# Fitting an antibody to the loops of a ribonuclease P protein

A surface made mostly of loops poses an awkward chemical problem. Its exposed peptide groups and polar side chains are well solvated, so a binder must replace the hydrogen bonds to water that it breaks, while finding nonpolar surface to bury. The site here, on the ribonuclease P protein component from Hahella, was such a surface, and the binder was an antibody Fv.

Target sequence: MSTYEFPRSLRLLKPGDFRNVFEQAEYKAGHPALLLLARSNQCNCPRLGLVIAKRNVKLSTGRNRVKRIIRDRFRLQQHQLPPIDIVVIARRPLADIDNAELHQCMVKLLAKLSRQYESNPPDRSSSSTA

Starting design: VH: QVQLQESGPGLVKPSETLSLTCTVSGFTRSRARRHWVRQAPGKGLEWLGVILYSGDTNYNTPFTSRLTISVDTSKNQFSLKLSSVTAADTAVYYCARQKGSSLKHWGQGTLVTVSS VL: EIVLTQSPDFQSVTPKEKVTITCRASQSVSNYLHWYQQKPDQSPKLLIKHASRLESGIPSRFSGSGSGTDFTLTINSLEAEDAATYYCQQSFGKDITFGQGTKLEIK

H: and L: mark the antibody's heavy and light chains, target residues carry no prefix, and numbering runs sequentially along each chain. All structures were computer models, and the effects on binding were predicted from them rather than measured. Each mutant was built from and compared with the working design, the best one up to that point.

## H:Y53L, L:Y32T and L:F92H

Against the starting design, the mutant combining H:Y53L, L:Y32T and L:F92H was predicted to bind more weakly. L:Y32 had lain against C45, P46, Q78 and H79 and hydrogen-bonded to Q78, while L:F92 had covered P7 and C45. H:Y53 had no consistent partner. The mutant could not be placed reliably on the target. Lost light-chain packing was a plausible cause, though the three effects could not be separated.

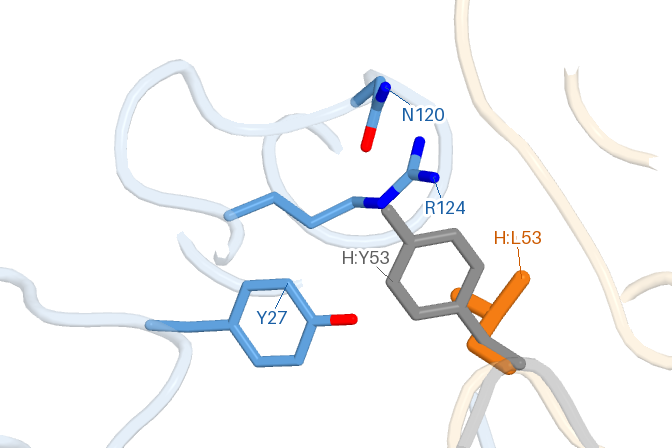
H:Y53L laid onto the starting pose near Y27, N120 and R124, with the old side chain gray, the new one orange and target residues blue. In every panel, a dashed line is a polar contact in that particular model; the description keeps to bonds found in a majority of the models.

## H:G100L

Next came H:G100L, which helped predicted binding greatly. The glycine in CDR-H3 had only grazed L81, P82, P83 and E118, whereas leucine settled against Q80, L81 and P82. It probably buried surface that glycine had left uncovered, outweighing the loss of contact between H:L52 and Q42. This mutant became the working design.

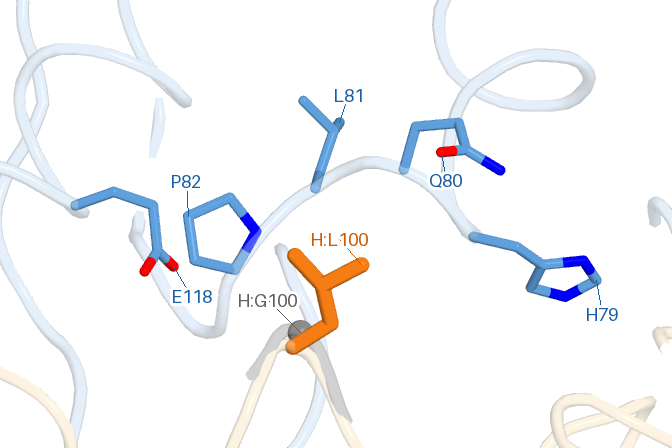
H:G100L beside H79, Q80, L81, P82 and E118.

## H:L100S

H:L100S lowered the predicted affinity. Serine exchanged the leucine's packing for hydrogen bonds to the backbone of H79 and L81. With both glycine and serine ranking below leucine, the position appeared to reward nonpolar bulk, perhaps because a hydroxyl gains little by trading water for a peptide group. Leucine stayed.

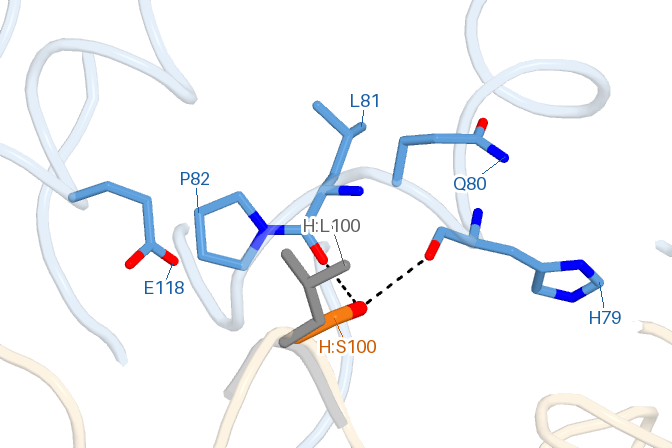
H:L100S with H79, Q80, L81 and P82.

## H:R31E, L:Y32F and L:R53Y

Compared with the working design, the H:R31E, L:Y32F and L:R53Y mutant was expected to bind far more weakly. H:R31 in CDR-H1 had formed a salt bridge with E26, hydrogen-bonded to Y27 and rested against Y27 and P121. L:R53 had been marginal. No dependable pose emerged. Glutamate may have been repelled by E26, and phenylalanine lacked the hydroxyl for bonding to Q78, but neither mutation was tested alone.

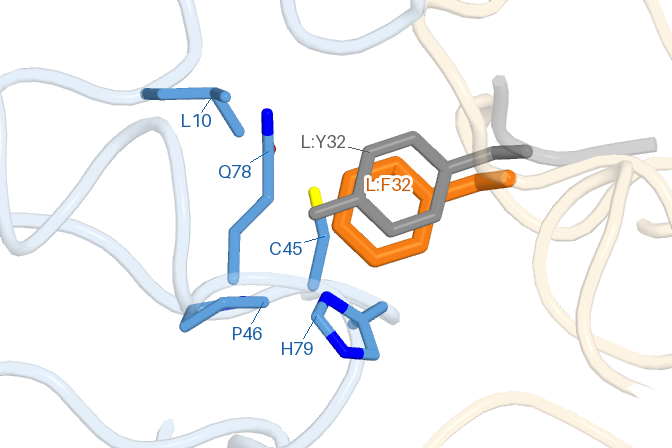
L:Y32F among L10, C45, P46, Q78 and H79.

## H:S30G

As for H:S30G, it made essentially no difference to predicted binding. This CDR-H1 serine had skimmed E118, S119 and N120, and glycine formed a main-chain hydrogen bond with the backbone of E118. The extra bond brought no evident benefit, and serine was retained.

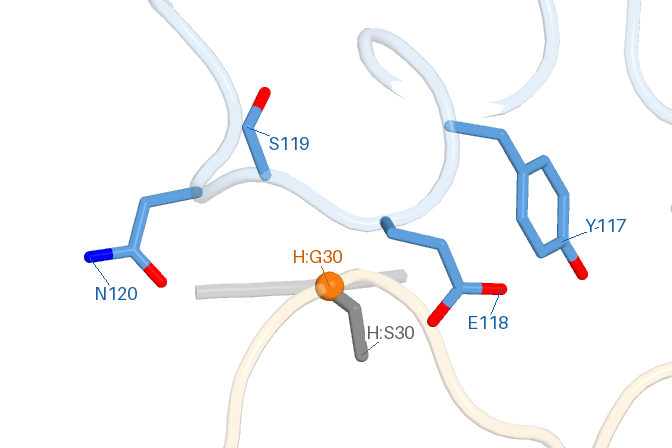
H:S30G near Y117, E118, S119 and N120.

## L:H50L

L:H50L reduced the computed affinity and was set aside. Both histidine and leucine met H79 from CDR-L2, but the neighbours shifted. L:Y32 lost H79 and L:N31 lost its packing against T3 and H79, while L:R53 picked up H79 and L:F92 picked up S9. The flat ring may have suited this corner better, although such mixed changes gave no clear explanation.

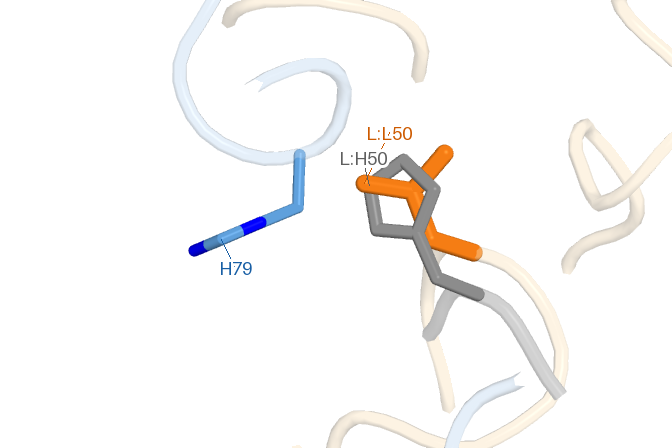
L:H50L next to H79.

## L:Y32H

Set against the working design, L:Y32H bound more weakly in the prediction. Histidine at this CDR-L1 position kept the contacts with C45 and Q78, including the hydrogen bond, but no longer reached P46 or H79. Among other shifts, H:S101 lost its bond to the N44 backbone. Tyrosine's larger ring seemed to matter beyond its hydrogen bond, and it stayed.

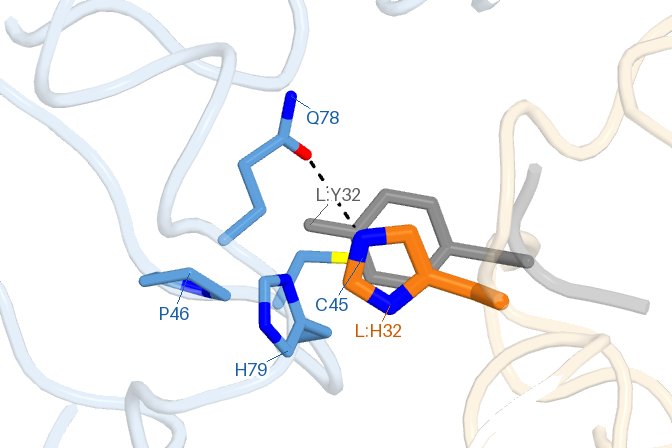
L:Y32H with C45, P46, Q78 and H79.

## H:R33H, L:R53I and L:F92M

Then came H:R33H, L:R53I and L:F92M, which together hurt predicted binding badly. H:R33 in CDR-H1 had hydrogen-bonded to S40, N41 and the backbone of N41, C43 and P83. L:F92 had covered P7 and C45, while L:R53 had hardly engaged. The mutant's placement was too uncertain to read. Histidine was probably too short to reproduce the arginine's network, but the other mutations could have contributed.

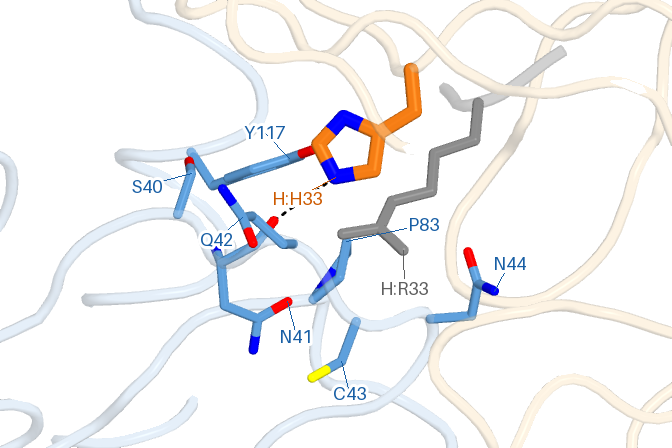
H:R33H near S40, N41, C43 and P83.

## H:R29D

H:R29D lowered the modelled affinity and was dropped. The CDR-H1 arginine had merely brushed S119 and N120. Aspartate made contact with P121, but nearby H:R31 lost its salt bridge to E26. Reversing a peripheral charge may therefore have disturbed a neighbour's interaction.

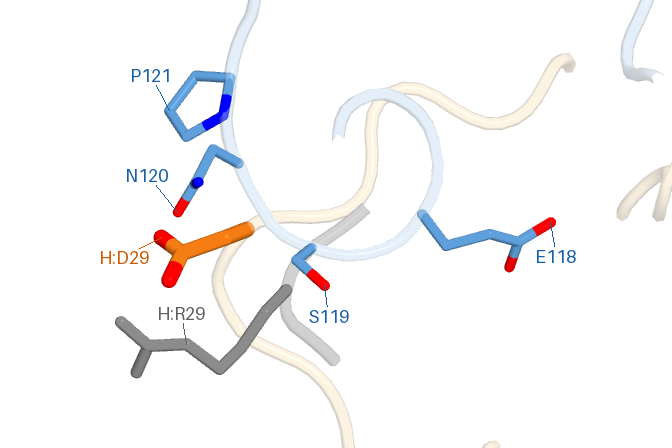
H:R29D beside E118, S119, N120 and P121.

## H:R31K, L:S30T and L:S91R

The mutant carrying H:R31K, L:S30T and L:S91R was predicted to bind far more weakly than the working design. It gave no trustworthy pose, so the cause remained open. Lysine kept the charge of H:R31 but lacked the flat guanidinium that had suited E26 and Y27. L:S30 had no stable contact, and L:S91 had just reached N44 and C45, where arginine might have been crowded.

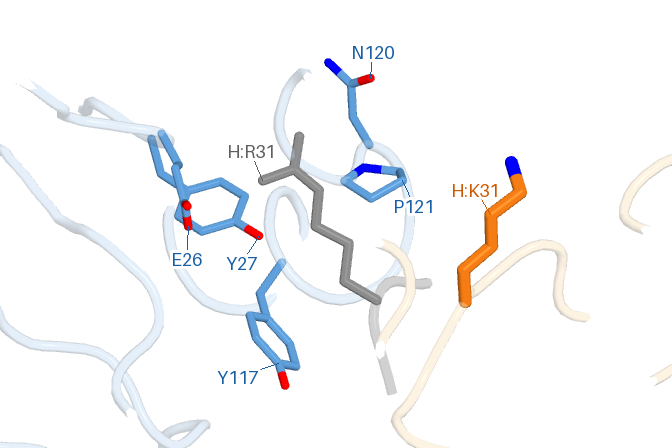
H:R31K with E26, Y27, Y117 and P121.

## L:Y32Q

L:Y32Q on its own did severe harm to predicted binding. With the tyrosine that had spanned C45, P46, Q78 and H79 gone, the antibody had no convincing placement. Glutamine can form hydrogen bonds but offers no aromatic face. Together with the milder loss for histidine, this suggested that the patch needed a broad ring.

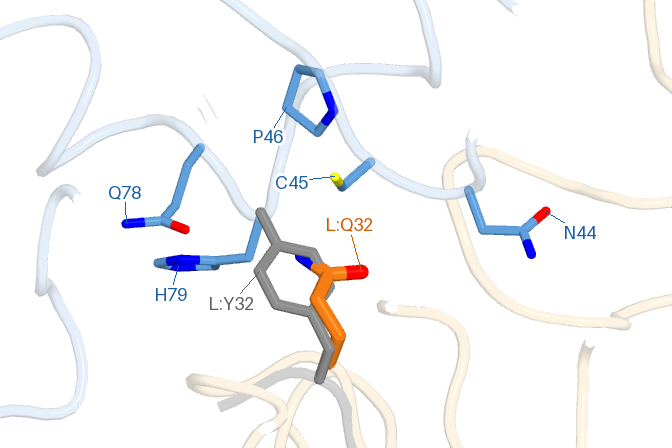
L:Y32Q among N44, C45, P46, Q78 and H79.

## L:N31G

L:N31G raised the predicted affinity substantially and was carried forward. The CDR-L1 asparagine had hydrogen-bonded to the side chain and backbone of T3 and leaned on T3 and H79. Glycine scarcely touched either, and H:R31 also lost contact with P121, so the contacts did not explain the gain. Glycine may have relieved backbone strain or avoided the cost of desolvating an amide.

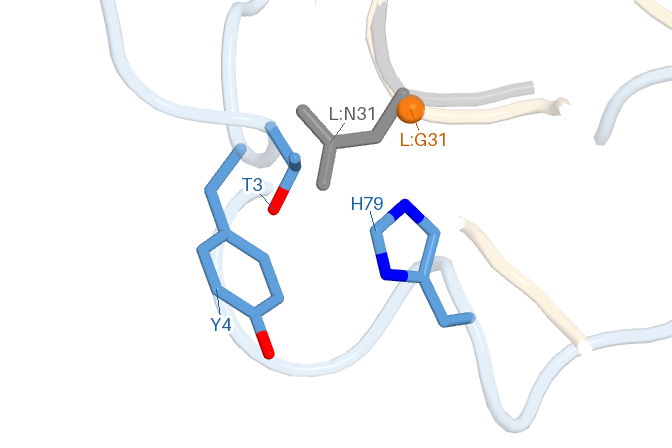
L:N31G near T3, Y4 and H79.

## H:T28S

H:T28S and the new working design were predicted to bind about equally. Threonine in CDR-H1 had only grazed N120, and serine found no lasting partner. H:Y53 gained contact with P121 while H:S30 lost a backbone hydrogen bond to N120. The methyl group seemed unimportant at this rim, and the mutation was not kept.

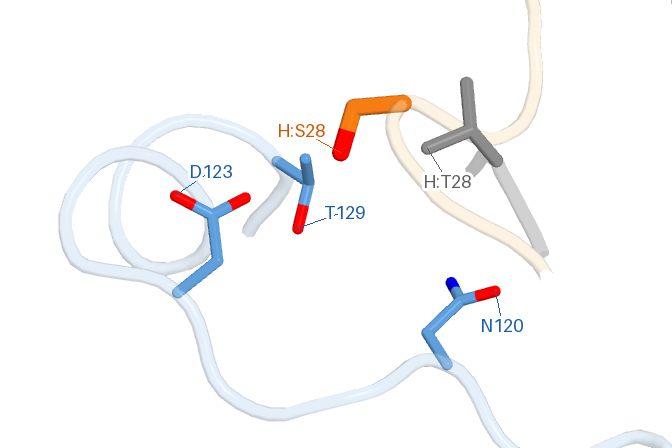
H:T28S with N120, D123 and T129.

## H:L52Q, L:G93Q and L:K94Y

Taken together, H:L52Q, L:G93Q and L:K94Y helped predicted binding, and all three entered the working design. In CDR-H2, where leucine had made only glancing contact, H:Q52 hydrogen-bonded to Q42 and the N41 backbone. In CDR-L3, L:Q93 preserved the glycine's main-chain bond to N44. L:Y94 gave up the lysine's equivalent bond, but lay against Q42 and C43 and hydrogen-bonded to Q42.

Elsewhere, H:Q98 gained a bond to N44, H:R33 traded one to S40 for one to N41, and H:R31 regained P121. Fuller engagement of the loop around Q42 probably accounted for the improvement, though no single mutation could be credited.

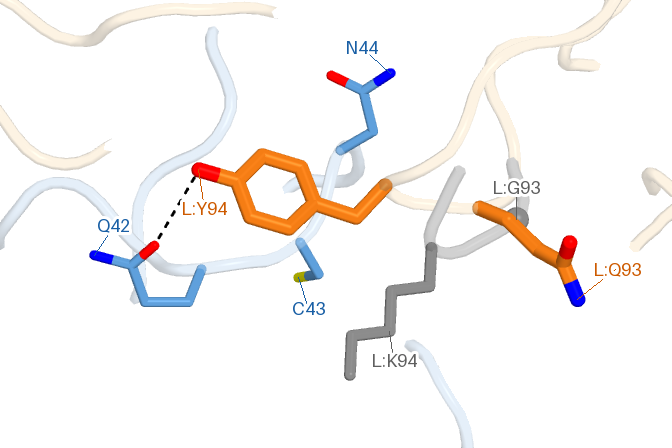
L:K94Y and L:G93Q beside Q42, C43 and N44.

## H:R33N

H:R33N cut the predicted affinity sharply and was rejected. Arginine had bonded to N41 and the backbone of N41 and C43 while resting on P83. The shorter asparagine hardly reached C43 and N44, and L:F92 lost C45. New contacts from H:Q52 and L:Y94 did not compensate. The site apparently needed arginine's reach and multiple hydrogen-bond donors.

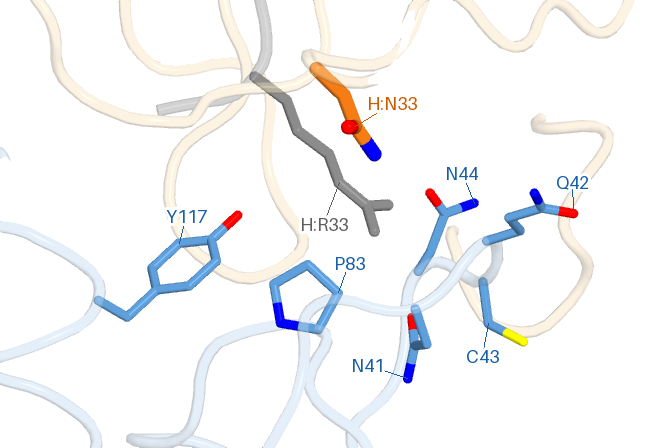
H:R33N near N41, Q42, C43, N44 and P83.

## The resulting design

The best design carried H:L52Q, H:G100L, L:N31G, L:G93Q and L:K94Y. It had a confidently modelled interface and was predicted to bind far better than the start.

Final sequence: VH: QVQLQESGPGLVKPSETLSLTCTVSGFTRSRARRHWVRQAPGKGLEWLGVIQYSGDTNYNTPFTSRLTISVDTSKNQFSLKLSSVTAADTAVYYCARQKLSSLKHWGQGTLVTVSS VL: EIVLTQSPDFQSVTPKEKVTITCRASQSVSGYLHWYQQKPDQSPKLLIKHASRLESGIPSRFSGSGSGTDFTLTINSLEAEDAATYYCQQSFQYDITFGQGTKLEIK

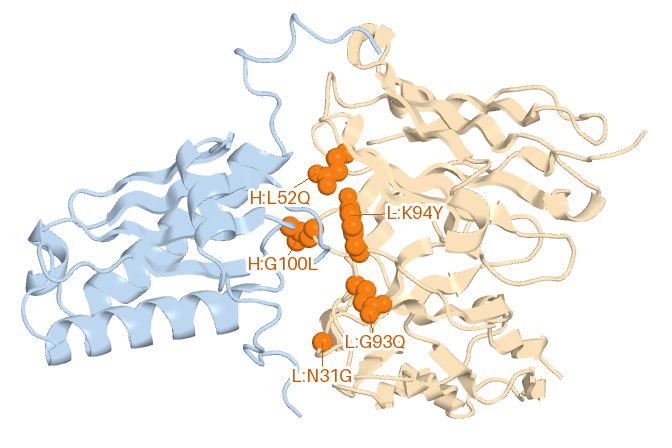
The final complex, with the target pale blue, the binder pale orange and side chains that differ from the start as orange spheres.

## What this target wanted from a binder

The predictions favored three anchors, each supported by single mutations: arginine at H:33 to bond with the N41 and C43 backbone, nonpolar leucine at H:100 against Q80 through P82, and tyrosine at L:32 across C45, P46, Q78 and H79. They also preferred glycine to asparagine at L:31 and histidine to leucine at L:50.

Evidence from combined mutations was less direct. It favored glutamine at H:52 and tyrosine at L:94 around Q42, accompanied by glutamine at L:93, and was consistent with keeping H:R31 against Y27 and L:F92 against P7 and C45.

The models argued against shortening H:R33, shrinking or removing the ring of L:Y32, placing an acid at H:29, or trading the packing at H:100 for a small polar group. An added hydrogen bond was, by itself, a poor guide to predicted affinity on this surface.